Client: A lone cysteine sits on a strand of my target, a bacterial BFN domain-containing protein. What does a nanobody need to bind the surface around it?

The target sequence is: MNVEVELSRIIIDEASDQQVIVLKEKNGARCLPIIIGIVEIMAIERKLKNMSTIRPLTHDLLKNVIKSLGANIEKVVVRDIKNHTYYATIYLNVDGRKIEVDSRPSDAIALAASSTIPLYVADHVFGGE

The starting nanobody is: QVQLVESGGGMVQPGGSLRLSCAASGFPLRGYEMSWVRRAPGKGPEWVSTIIGGSGITYYADSVKGRFTISRDNAKNTLYLQMNSLKPEDTALYYCARGAFPDDDFNDDDYWGQGTQVTVSS

This is the structural model for those sequences.
Amino acid sequence: MNVEVELSRIIIDEASDQQVIVLKEKNGARCLPIIIGIVEIMAIERKLKNMSTIRPLTHDLLKNVIKSLGANIEKVVVRDIKNHTYYATIYLNVDGRKIEVDSRPSDAIALAASSTIPLYVADHVFGGE
Amino acid sequence: QVQLVESGGGMVQPGGSLRLSCAASGFPLRGYEMSWVRRAPGKGPEWVSTIIGGSGITYYADSVKGRFTISRDNAKNTLYLQMNSLKPEDTALYYCARGAFPDDDFNDDDYWGQGTQVTVSS
């Protein structure tokens, strides 16, 4: 069962040298922390703050390519965790055809940031491995 | 119903150690953001430490880093705070909380226990 979530916070702890995003249930209180890279956090933060750049950055370019091919991003699901690694799926629609794309959660969330694209976590992922 | 009950406080000399416990009921600790927060006499709440989610990622206030350790036992549904090298400035009422990570929001929708007193004095 997939549970709808939202980005709750971004944590940058210089002492631990870790960058973490926290997803929180929209209609509940469970949280999912995901360790991500600085590049992906910066991409997410730019979208949340509506910051623009002169040239499209990588996640902007990827979104542009998807749109140029006539696809819409329907949803993102953090579907699994194995060996401390989270797995996500980006669900695309191209003229009624459904396409599933494997992704790191950090990249999928960066694509969905500052948009109405719904974000989900599979129920079992909240408990960890 | 959600309930948090703290215990393990007491009086200790500077340099001493205490281990606080927080028994949770009504929800599994695993999968939630759980925090320790303290309130010193005459001061507002101060965040101490947080453990997040099933992976158990932990964070600490600068004032307690290296001295305090947050942990949990998911089978007993109990949160812990091991406090070592205690100082007089650690004297406070310590609360276990669900959701009180330091992003400037200690609100009434978070769940809190009644607190356990820690007193560090010579």

Consultant: Every structure and verdict here comes from prediction, with no affinity measured. Residues are numbered sequentially along each chain, not by an antibody scheme. Each round is compared with the parent sequence, the best design so far.

Client: What does G54E do in the binder's CDR2?

Consultant: It is expected to reduce affinity. A flexible glycine becomes an acid, but neither version docks reliably, so contacts cannot explain why.

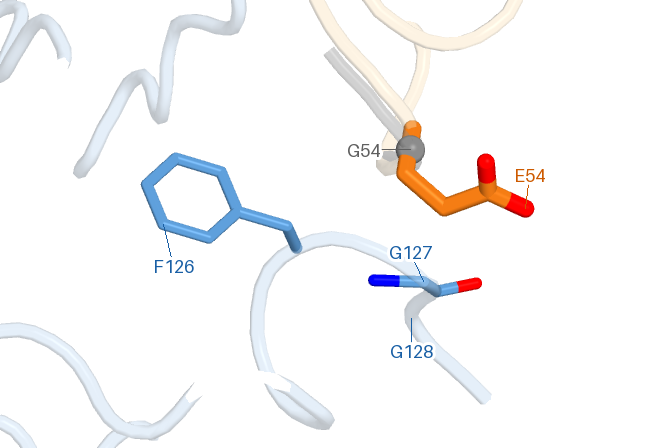
G54E is shown with target Phe126, Gly127 and Gly128, with the old side chain gray, the new one orange and the target blue. These views use one predicted model apiece and draw its polar contacts as dashes; the discussion ignores those that don't recur across predictions.

Client: And Y32E in CDR1 together with G54Y?

Consultant: Predicted binding is weaker. One loop loses an aromatic ring and the other gains one, with the nanobody's placement still uncertain.

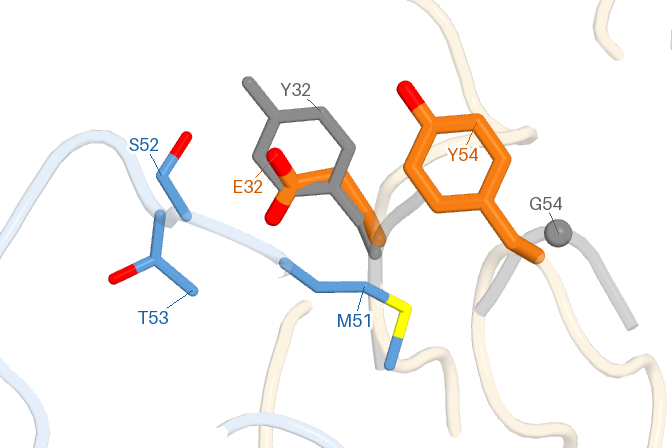
Y32E and G54Y appear with target Met51, Ser52 and Thr53, with the old binder laid onto the new pose.

Client: What about Y59P in CDR2?

Consultant: That gives a poorer predicted binder. Proline may strain the backbone, but there is no dependable complex to inspect. The starting design remains the parent sequence.

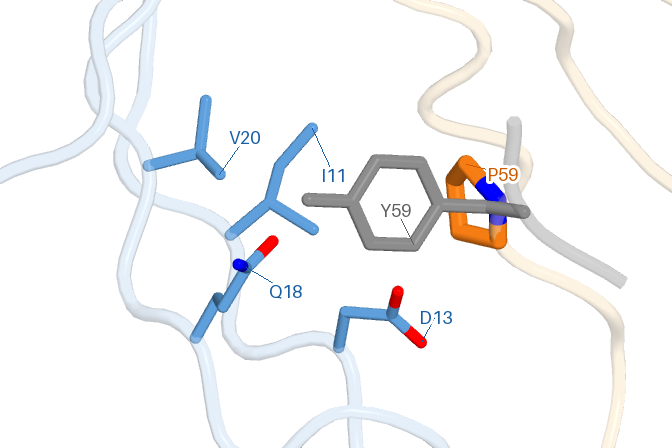
Y59P is drawn with target Ile11, Asp13, Gln18 and Val20.

Client: How does E33P in CDR1 fare?

Consultant: It is expected to enhance affinity and is carried forward. A well-defined pose emerges, with binder Pro33 against the target's cysteine, Cys31. A compact nonpolar ring plausibly suits that neighbor better than a charged glutamate, and may also steady the loop.

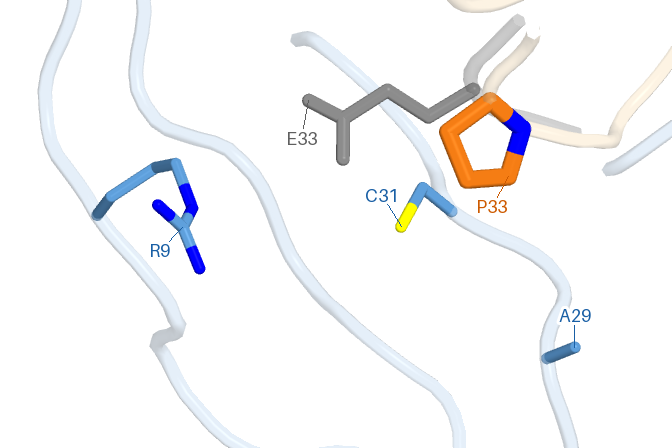
E33P is shown with target Arg9, Ala29 and Cys31.

Client: What happens with Y32W plus G53D in CDR2?

Consultant: Predicted binding is much weaker. In the parent sequence, binder Tyr32 rests against target Ala29 and Arg30, while binder Gly53 grazes target Pro33. The variant has no reliable placement. Either larger residue could crowd the interface, and this round cannot separate them.

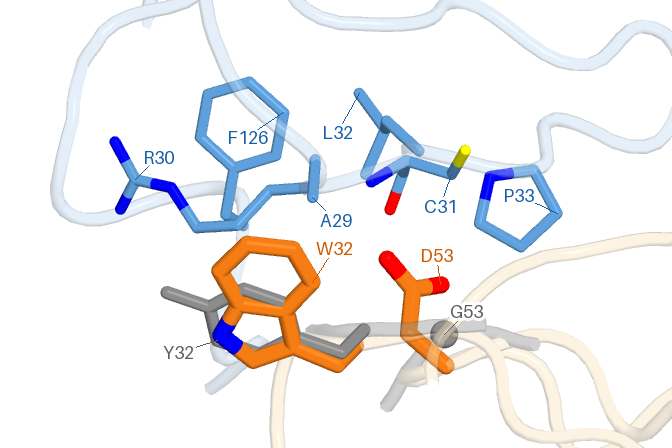
Y32W and G53D are laid onto the earlier pose, with target Ala29 through Pro33 and Phe126.

Client: And F101L in CDR3?

Consultant: It makes a poorer predicted binder. Binder Phe101 touches target Arg9 and Cys31, whereas leucine reaches only Arg9. The broader ring seems useful for spanning both in this pose.

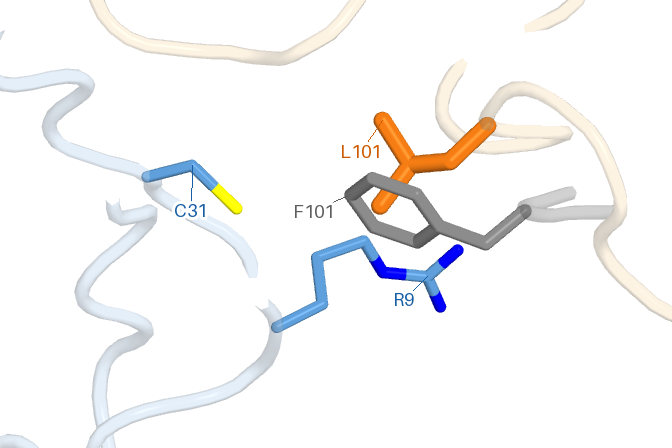
F101L appears with target Arg9 and Cys31.

Client: What does R30I do in the binder's CDR1?

Consultant: Predicted binding is stronger, so it joins the parent sequence. The arginine lies against target Gly127 and hydrogen-bonds to its backbone. Isoleucine gives up the bond but keeps the packing, which suggests that nonpolar contact matters more here.

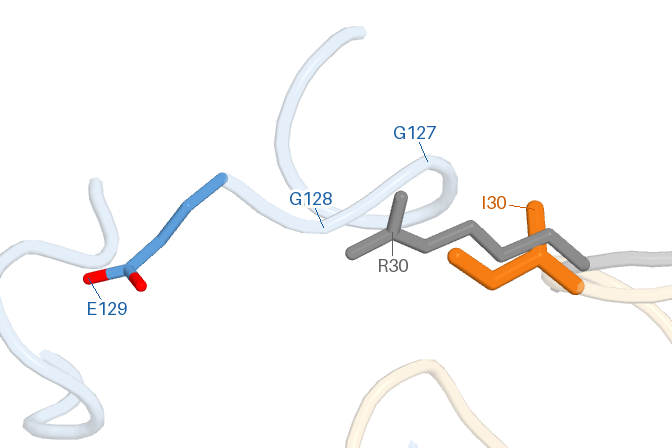
R30I is drawn with target Gly127, Gly128 and Glu129.

Client: How about P102S in CDR3?

Consultant: That mutation is expected to reduce affinity sharply. Binder Pro102 only brushes target Arg9, yet with serine the whole pose becomes uncertain. So light a contact hardly explains the loss; proline may instead hold CDR3 in shape.

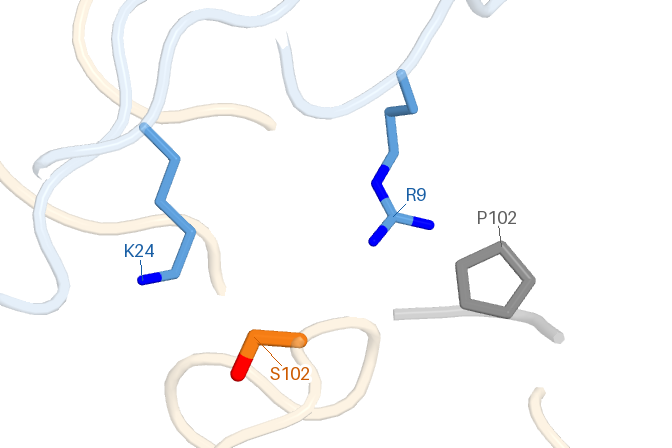
P102S is laid onto the earlier pose, with target Arg9 and Lys24.

Client: What does Y32E do by itself?

Consultant: It yields a far poorer predicted binder. Tyrosine's packing against target Ala29 and Arg30 gives way to an unsettled complex. Glutamate could in principle pair with that arginine, but charge is apparently no substitute for the ring.

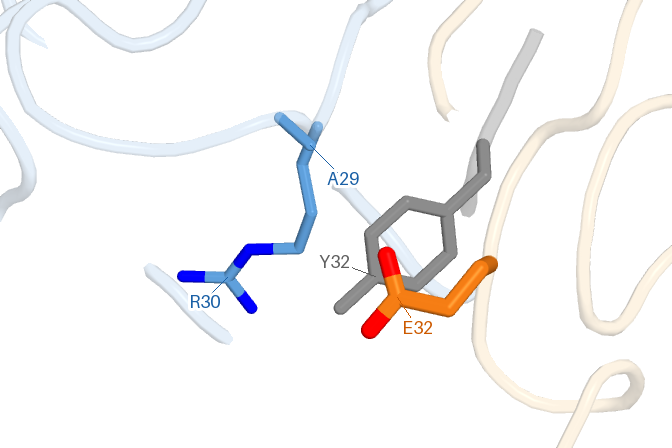
Y32E is shown with target Ala29 and Arg30.

Client: And its CDR1 neighbor, G31D?

Consultant: Predicted binding is much weaker. Binder Gly31 makes a backbone-to-backbone hydrogen bond with target Cys31, and with aspartate no convincing pose remains. Glycine probably permits the close approach or backbone angles that this bond needs.

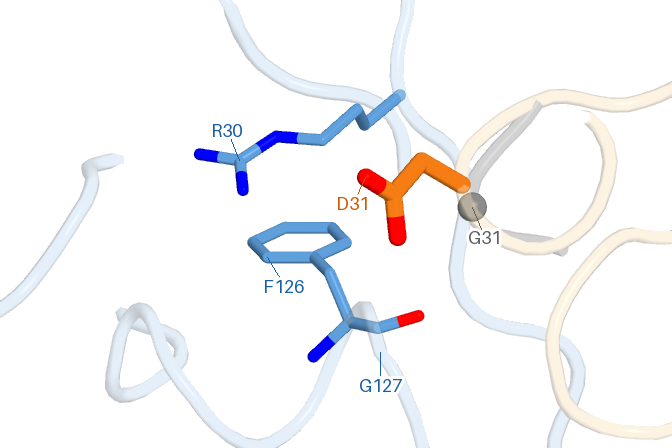
G31D is laid onto the earlier pose, with target Arg30, Phe126 and Gly127.

Client: What comes of pairing G53I and I57F in CDR2?

Consultant: The pair is expected to reduce affinity. Binder Ile53 meets target Pro33 more fully than glycine does. Binder Phe57 keeps the isoleucine's contacts with target Val20, Pro33 and Ile35 but loses Asp13. The pose also shifts, costing binder Thr58 its backbone hydrogen bonds to target Asp13 and Glu14, and binder Tyr60 its contact with that glutamate. The extra bulk may displace more than it adds.

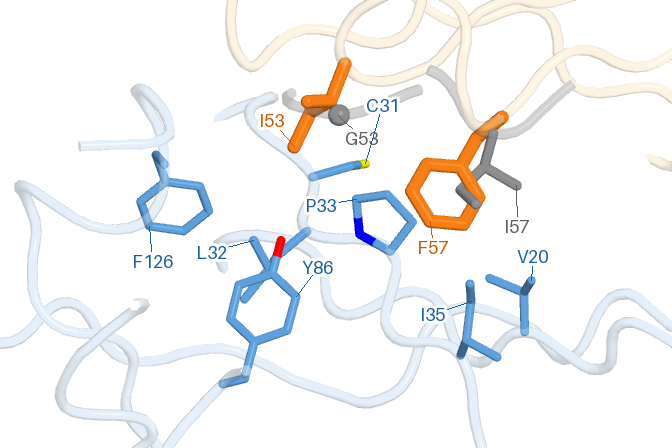
G53I and I57F appear with target residues including Val20, Pro33 and Ile35.

Client: What about I30T with D104S in CDR3?

Consultant: The result is a far poorer predicted binder. In the parent sequence, binder Ile30 contacts target Gly127 and binder Asp104 forms a salt bridge with target Arg9. The variant cannot be placed with confidence. Lost nonpolar surface, lost charge or both could be responsible.

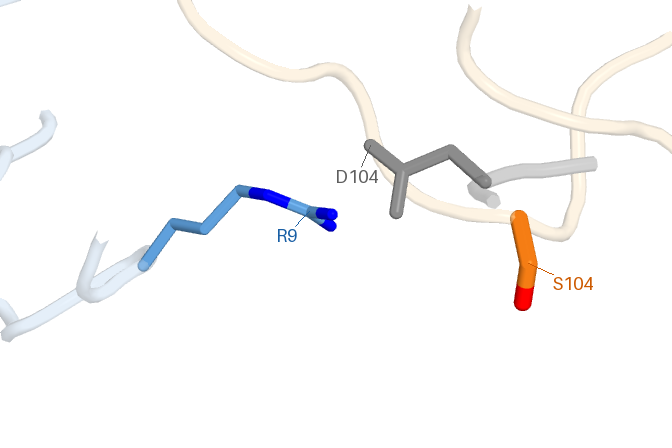
D104S is drawn with target Arg9.

Client: How does I52W in CDR2 turn out?

Consultant: It is expected to reduce affinity greatly. Binder Ile52 nestles against target Val22 and Pro33, while tryptophan leaves the docking unresolved. Its double ring is probably too large for that space.

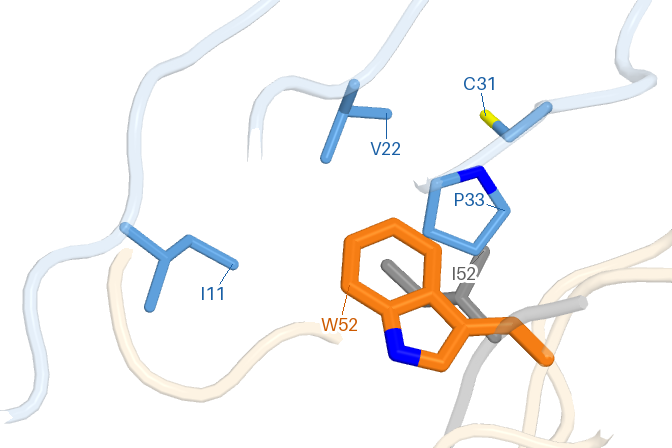
I52W is shown with target Ile11, Val22, Cys31 and Pro33.

Client: And G54P with S55L in the same loop?

Consultant: Predicted binding is stronger, and both mutations are kept. Binder Gly54 has no consistent partner, but proline reaches target Leu32, Phe126 and Gly128. Binder Ser55 only skims target Pro33, while leucine settles against target Ile81, His84 and Tyr86. The pose shifts, so binder Ile57 loses target Asp13, and binder Thr58 loses its hydrogen bonds to target Asp13 and Glu14. Covering this largely hydrophobic patch seems to outweigh those losses, though neither mutation can be credited alone.

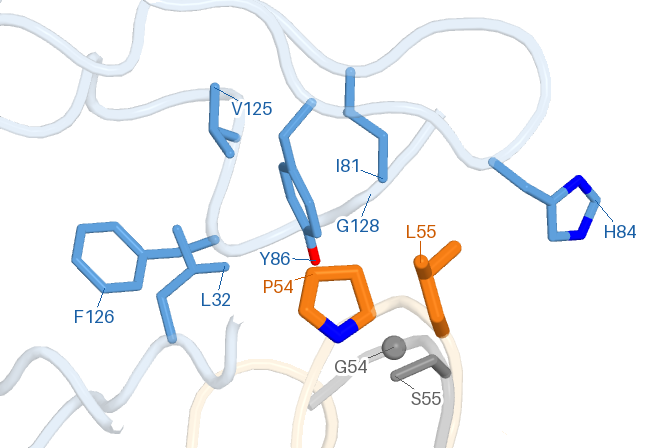
G54P and S55L appear with target Leu32, Ile81, His84, Tyr86, Val125, Phe126 and Gly128.

Client: What does F101L do on this parent sequence?

Consultant: Predicted binding is essentially unchanged, and phenylalanine stays. Both side chains now contact only target Arg9. With no target Cys31 contact to lose, the earlier penalty seems to disappear, so a mutation's cost can depend on the pose.

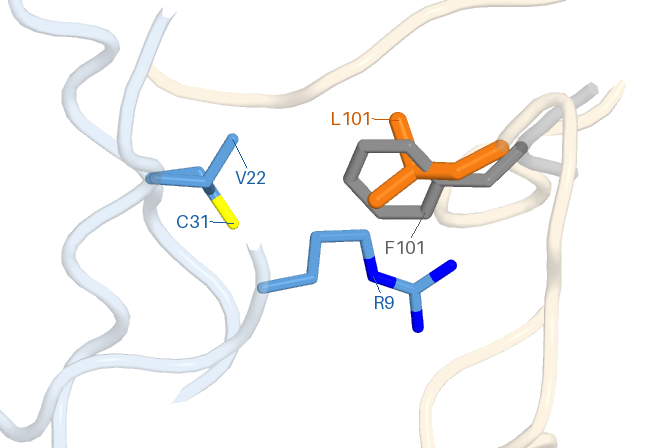
F101L is drawn with target Arg9, Val22 and Cys31.

Client: What about I52M together with D109A in CDR3?

Consultant: This is a better predicted binder and becomes the parent sequence. Binder Ile52 touches target Cys31 and Pro33, and methionine keeps only Pro33. Neither residue at binder position 109 has a steady target contact. Elsewhere, binder Asp108 gains salt bridges to target Arg9 and Lys24, binder Phe101 gains target Val22, and binder Pro54 loses target Phe126. The benefit may come indirectly from CDR3 settling differently, through either mutation or both.

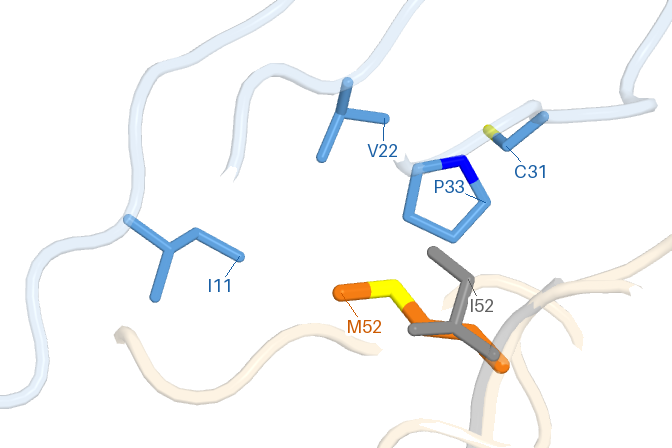
I52M is shown with target Ile11, Val22, Cys31 and Pro33.

Client: And I30D in CDR1?

Consultant: Predicted binding is far weaker. Aspartate touches target Gly127 just as isoleucine does, so the contacts don't explain it. An acid may be unwelcome near target Glu129, or costly to shield from water.

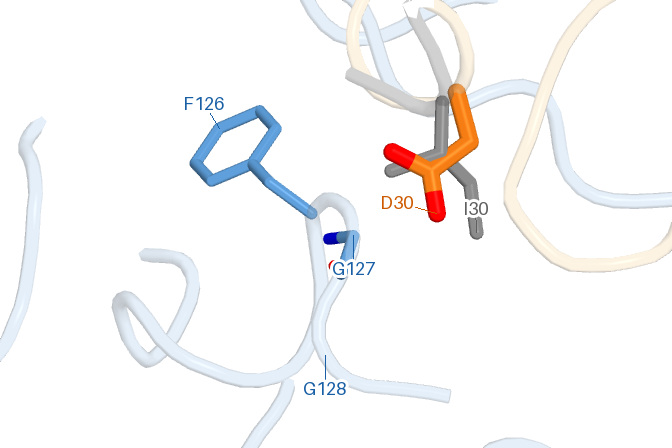
I30D appears with target Phe126, Gly127 and Gly128.

Client: Which design comes out best overall?

Consultant: The one carrying R30I, E33P, I52M, G54P, S55L and D109A. It is a far better predicted binder than the start, with a confidently modelled interface.

Its sequence is: QVQLVESGGGMVQPGGSLRLSCAASGFPLIGYPMSWVRRAPGKGPEWVSTIMGPLGITYYADSVKGRFTISRDNAKNTLYLQMNSLKPEDTALYYCARGAFPDDDFNDADYWGQGTQVTVSS

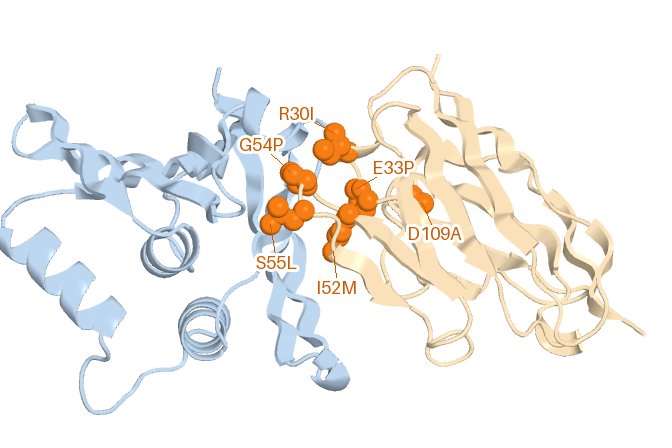
The final complex shows the target in pale blue and the binder in pale orange, with side chains that differ from the start as orange spheres.

Client: So what does this target want from a binder?

Consultant: In the binder's CDR1, the predictions favor nonpolar Ile30 against target Gly127, Gly31 and Pro33 close to target Cys31, and Tyr32 over target Ala29 and Arg30.

In CDR2, they favor moderately sized hydrophobic side chains: Met52 on target Pro33, Pro54 on target Leu32 and Gly128, Leu55 on target Ile81 and His84, and Ile57 on target Pro33 and Ile35. Binder Tyr59 adds a ring against target Ile11.

In CDR3, they favor keeping Pro102, a hydrophobic residue at 101, and acids facing the target's basic residues. Binder Asp103 and Asp108 end up paired with target Arg9, and Asp108 with target Lys24 too.

They disfavor acids at binder positions 30 through 33, tryptophan at 52 and serine at 102. Replacing binder Gly53 also looks risky, though that evidence comes only from paired mutations.